# Refining a minibinder against a DUF2097 protein

The target was a DUF2097 domain-containing protein from the archaeal order Methanobacteriales, possibly just one domain of it. Its binding site ran from a loop bearing hydrophobic side chains, across a largely nonpolar strand surface, to a charged rim.

Target sequence: MVKEIKMSAEEAIEYVRENVQIRDILEISYNRIFAPGEVLNIISEDEETGEGLRVSLQLNGEILNQVVDVDFKEIKDDLLELRHIKDGKITIVEVYD

Starting binder: SSERDYKEAAKILLEILEAMEETEAAVKDPGLFKKKFEELMEKIKKFNKLMEKMDPYDSRYQELMAYFHLKTHEFKRTVRILKKQ

The binder, a helical protein of 85 residues, laid helix 3 along the site, while helix 1 met Ile63 and Leu64 in the target's loop. A script chose the mutations, and each variant was built from and compared with the best design so far, the incumbent. All structures and binding effects described here were computed, and none was measured.

## Helix 3 along the loop and strands

Owing to E63L/L64K, the complex was predicted to weaken. Binder Glu63 had hydrogen-bonded to the backbone of target Glu62, Ile63 and Leu64, while binder Leu64 had rested against the latter two. A leucine side chain cannot make such bonds, and lysine brings a charge to a greasy patch. Either could have hurt, but the variant could not be placed reliably on the target.

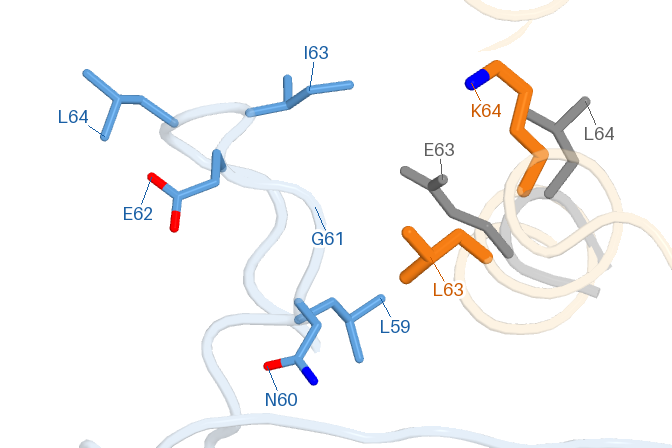
E63L/L64K is shown beside target residues Leu59 to Leu64, with old side chains in gray, new ones in orange and target residues in blue. Only one of the repeated predictions is pictured each time, with dashes for its possible hydrogen bonds; the text counts only contacts that most of the models share.

With A66F/E74D present, the binder's predicted hold loosened greatly. Binder Ala66 had sat against target Ala35, and binder Glu74 had hydrogen-bonded to the backbone of target Asp69. No trustworthy bound structure emerged. Phenylalanine may have been too bulky, or aspartate too short, and the starting design remained the incumbent.

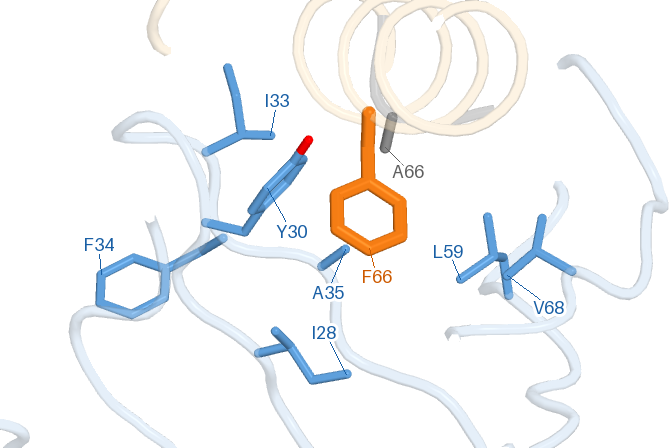
A66F is shown with target residues including Tyr30, Ile33, Phe34 and Ala35.

Y67V registered a large rise in predicted affinity. The binder's tyrosine had contacted target Leu59, Leu64, Gln66 and Val68, where the loop meets the strands, and valine kept only Leu64 and Gln66. New hydrogen bonds, however, joined binder Ser59 to target Glu62 and binder Glu63 to the backbone of target Asn65. The smaller side chain probably let the helix settle better against the loop. This variant became the incumbent.

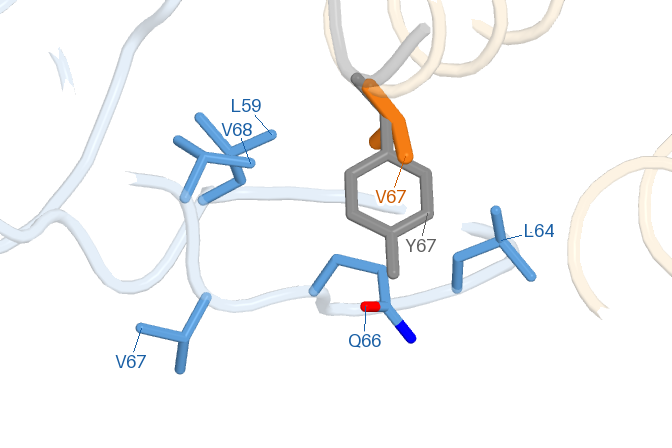
Y67V is shown with target Leu59, Leu64, Gln66, Val67 and Val68.

When L64D was introduced into the incumbent, predicted binding was much weakened. The binder's leucine had packed against target Ile63 and Leu64, whereas aspartate only grazed Leu64. Neighbouring binder Glu63 also lost its bond to the backbone of target Ile63. Some packing appeared elsewhere, but a carboxylate is costly to strip of water, and this nonpolar patch presumably offered little in return.

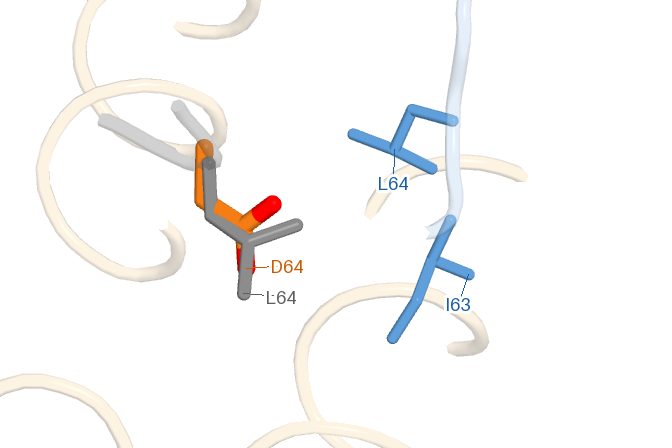
L64D is shown opposite target Ile63 and Leu64.

## Helices 1 and 3 around the loop and nearby strands

Under A10G/H69F, the computed affinity hardly moved. On helix 1, glycine gave up alanine's packing against target Leu64 and merely brushed the loop. On helix 3, phenylalanine kept histidine's contact with target Ile33 and added Tyr30. The hydrogen bonds gained with Y67V disappeared. Gains and losses may have cancelled, and neither mutation was carried forward.

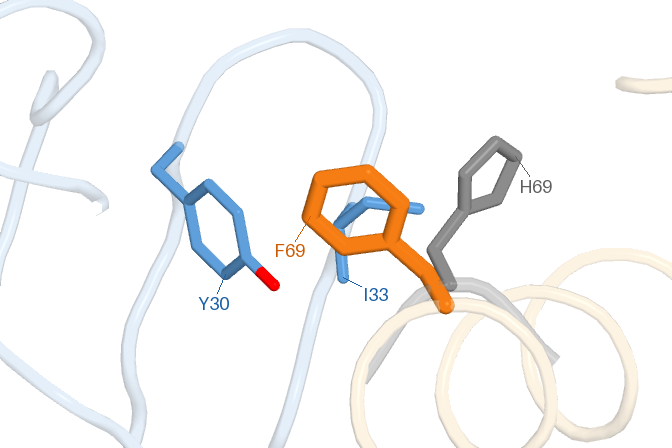
H69F is shown with target Tyr30 and Ile33.

Owing to E63H/L70F, the modelled complex strengthened. Binder Glu63 had bonded to the target backbone from Glu62 to Asn65. Histidine instead lay against target Leu59, Asn60 and Gly61 and bonded to the backbone of Gly61 and Leu64. Its ring, able both to pack and to hydrogen-bond, seemed suited to the start of the loop. At binder position 70, phenylalanine kept leucine's contacts with target Val68 and Val70 and traded Tyr30 for Ile33. This comparison alone could not divide the credit, and both mutations joined Y67V in the incumbent.

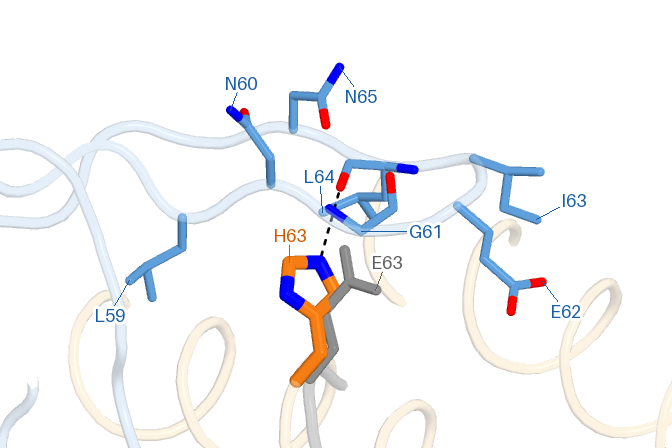
E63H is shown along target residues Leu59 to Asn65.

With A10M/L14F in place, the binder's hold was predicted to loosen sharply. Both positions lay on helix 1. Methionine touched target Ile63 and Leu64, where alanine had met only Ile63, and phenylalanine stayed on target Leu64 as leucine had. However, binder Tyr6, Leu17 and His63 lost their contacts with target Glu62, Gln66 and Asn60, respectively. The added bulk may have wedged the binder out of its close fit.

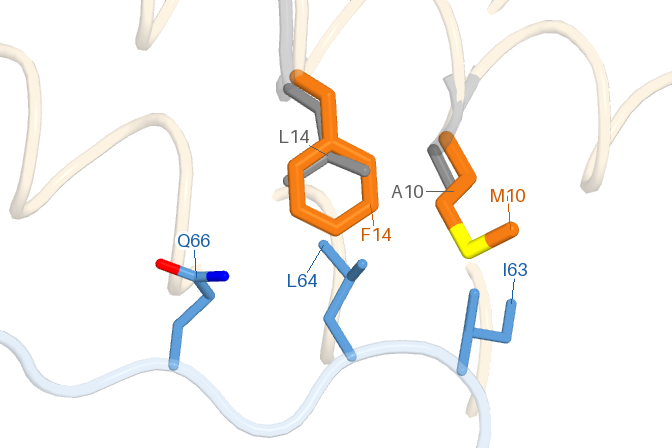
A10M/L14F is shown with target Ile63, Leu64 and Gln66.

For Q62R, the predicted affinity came out essentially flat. Glutamine and arginine alike only skimmed target Phe34 from helix 3, which suggested a position too peripheral for the added charge to matter. Binder Phe70 picked up a contact with target Ala35, but the incumbent stayed.

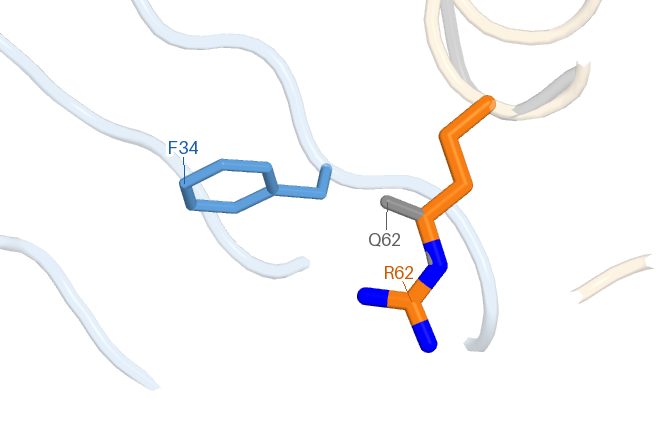
Q62R is shown near target Phe34.

When H63E was introduced into the incumbent, modelled binding was greatly weakened. Glutamate recovered its bonds to the target backbone from Glu62 to Asn65, but gave up histidine's packing against target Leu59 and Asn60 and the bond to Gly61. Helix 1 contacts shifted too. This reversal isolated position 63: with binder Phe70 present, histidine was strongly preferred, apparently because its fit counted for more than a wider spread of hydrogen bonds.

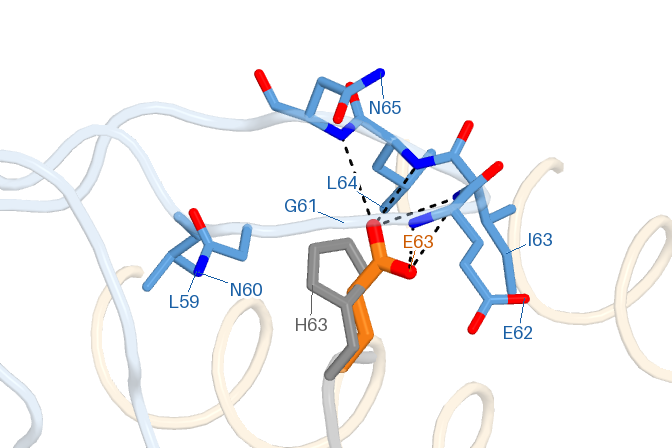
H63E is shown along target residues Leu59 to Asn65.

## The charged rim and the strand surface

Under R77V, the predicted affinity moved downward. Binder Arg77, late in helix 3, had formed salt bridges with target Glu51, in a loop, and target Glu74, in a helix. Valine, short and neutral, made no lasting contact with the target. Losing a long, positive side chain between these acids was the likely cause.

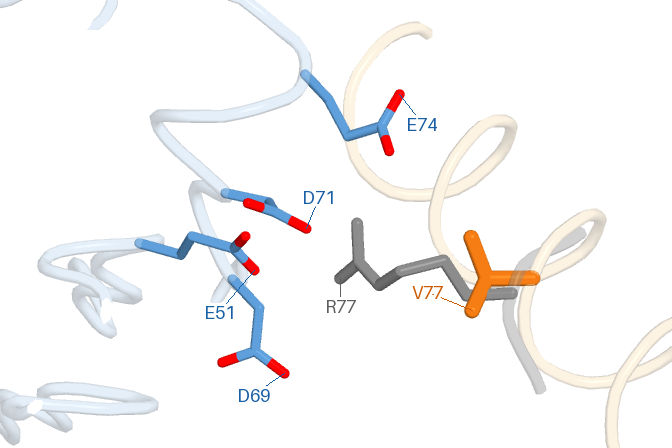
R77V is shown with target Glu51, Asp69, Asp71 and Glu74.

With E74N, the complex was predicted to stay about as stable as before. Binder Glu74 had lain against target Val68 and Asp69 and bonded to the Asp69 backbone, while asparagine scarcely reached that residue. Removing a negative charge near an aspartate may have offset the lost contacts, or they may have been worth little. The mutation was not kept.

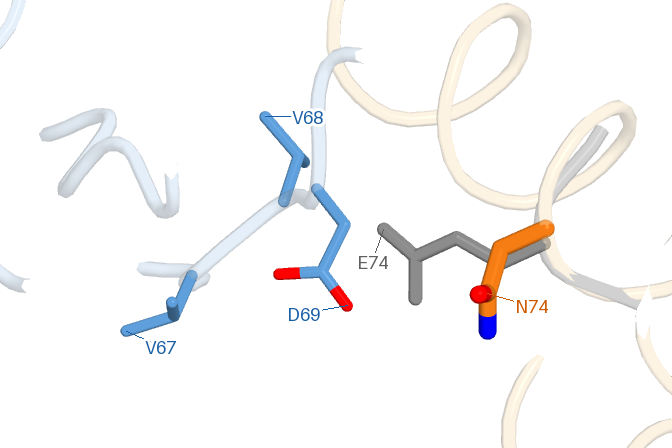
E74N is shown with target Val67, Val68 and Asp69.

Once F70D was present, the binder's expected hold loosened drastically. Binder Phe70 had covered target Ile33, Val68 and Val70, a hydrophobic patch on the strands. With aspartate, no dependable binding arrangement was found. A small, charged group would plausibly leave that patch unfilled while resisting burial itself.

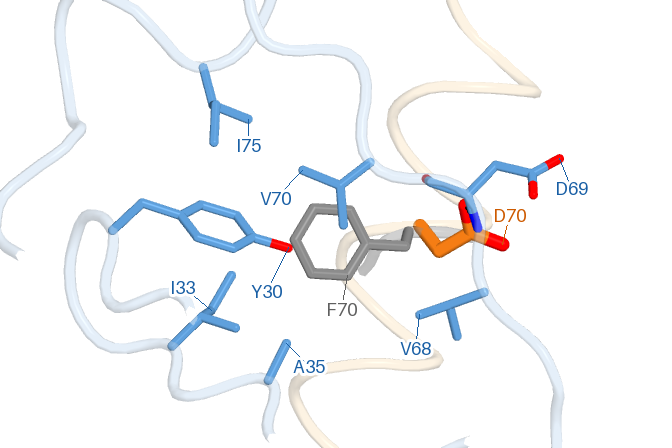
F70D is shown with target residues including Tyr30, Ile33, Val68 and Val70.

H69D/H73L registered a fall in computed affinity. Binder His69 had leaned on target Tyr30 and Ile33, and aspartate retained only Ile33. Binder His73 had hydrogen-bonded to target Glu74, whereas leucine made only glancing contact with target Tyr30 and Ile75. Binder Val67 and Phe70 also lost some packing. Either the missing ring contact or the missing hydrogen bond could have contributed.

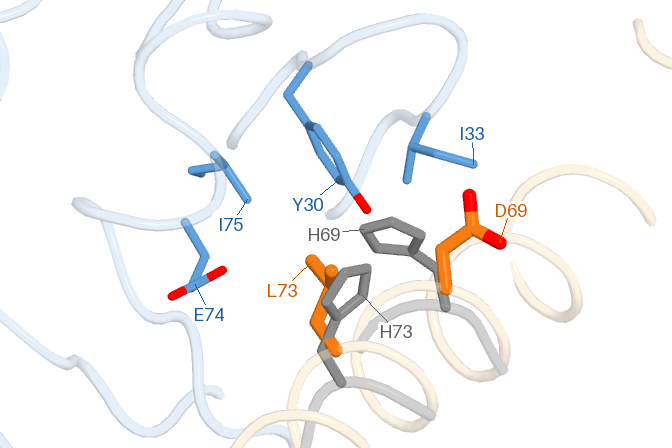
H69D/H73L is shown with target Tyr30, Ile33, Glu74 and Ile75.

When R77H/I81Y entered the incumbent, predicted binding was severely weakened. The arginine's salt bridges to target Glu51 and Glu74 vanished, as did the isoleucine's contact with target Thr49, and neither replacement found a steady partner. Binder Glu74 also lost its packing against target Val68 and Asp69. Histidine is shorter than arginine and mostly uncharged, and the two mutations together seemed to release this end of helix 3.

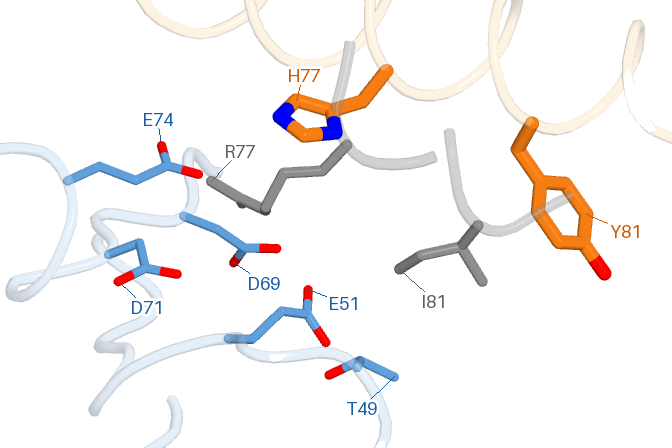
R77H/I81Y is shown with target Thr49, Glu51, Asp69, Asp71 and Glu74.

## The hydrophobic centre

Under L13N/F70V, the computed affinity moved steeply downward. Binder Leu13, on helix 1, had rested on target Leu64, and binder Phe70 on the strand patch. The variant had no reliable modelled placement, so its contacts could not be read. Making one side chain polar and the other smaller probably eroded hydrophobic packing, though their shares were unknown.

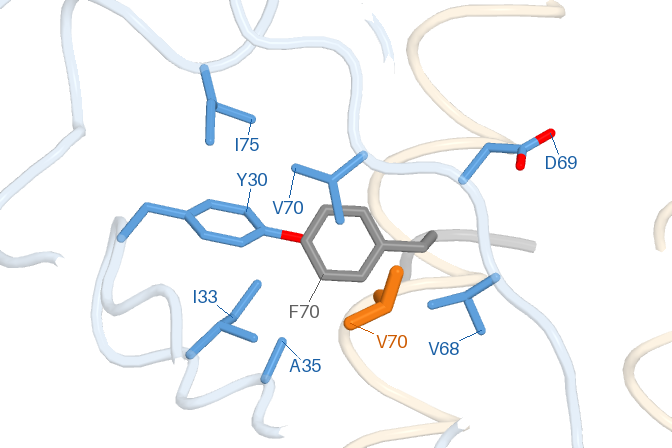
F70V is shown with target residues including Ile33, Ala35, Val68 and Val70.

Owing to F70I, the predicted complex weakened markedly. Isoleucine still touched target Val68 and Val70, but met Tyr30 in place of Ile33. Despite some new contacts elsewhere, binder Val67 came off target Leu64, and binder His73 lost its bond to target Glu74. Hydrophobicity alone was evidently not enough, and a side chain branched close to the backbone may have fitted less well than a flat ring.

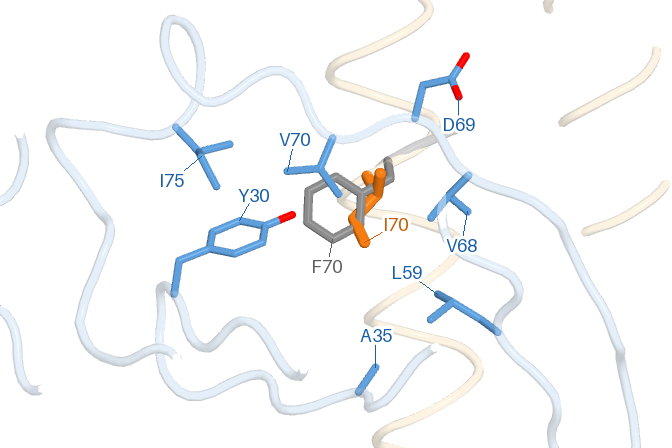
F70I is shown with target residues including Tyr30, Ala35, Val68 and Val70.

With L14I/V67L present, the binder's modelled hold loosened greatly. Isoleucine on helix 1 still met target Leu64, and leucine on helix 3 kept valine's partners, by then target Leu59, Leu64 and Gln66. Binder Tyr6 lost target Glu62, while the gains included a salt bridge from binder Arg77 to target Asp71. These contacts did not explain so large a drop.

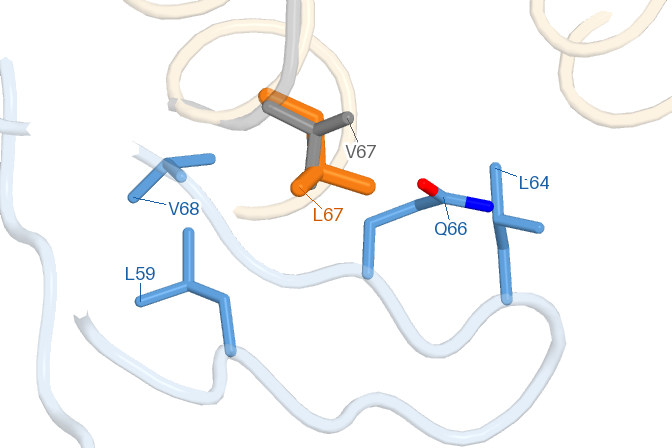
V67L is shown with target Leu59, Leu64, Gln66 and Val68.

## The interface as a whole

The best design overall carried E63H/Y67V/L70F. It was predicted to bind far better than the starting design, and its interface was modelled with confidence.

Final binder: SSERDYKEAAKILLEILEAMEETEAAVKDPGLFKKKFEELMEKIKKFNKLMEKMDPYDSRYQHLMAVFHFKTHEFKRTVRILKKQ

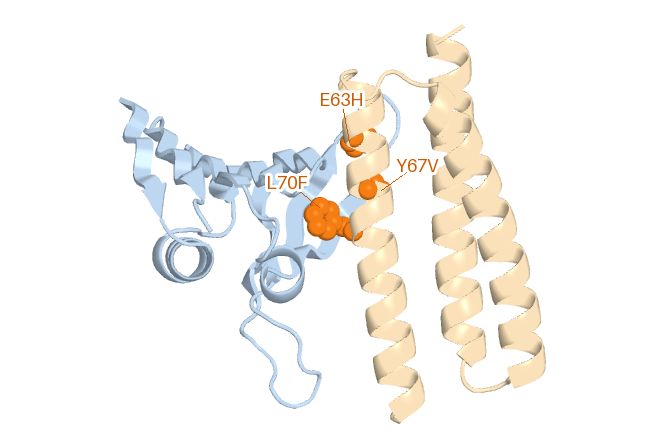
The whole final complex is shown with the target in pale blue, the binder in pale orange and the side chains that differ from the start as orange spheres.

At the target's loop, the predictions favored histidine at binder position 63, combining ring packing with backbone hydrogen bonds, and a compact valine rather than tyrosine at 67. Over the strands, they strongly favored phenylalanine at binder position 70 over isoleucine or aspartate, although it was never compared alone with the original leucine. At the rim, they favored arginine at 77, reaching target Glu51 and Glu74.

Paired mutations gave less specific support for keeping binder Ala10 and Ala66 small and for retaining Leu13, Leu14, His69, His73 and Ile81. The binder tolerated arginine at 62, asparagine at 74, and glycine at 10 together with phenylalanine at 69. The predictions disfavored charge at binder positions 64 and 70, which faced hydrophobic surfaces, extra bulk where helix 1 met the loop, and the loss of the long, positive side chain at the acidic rim.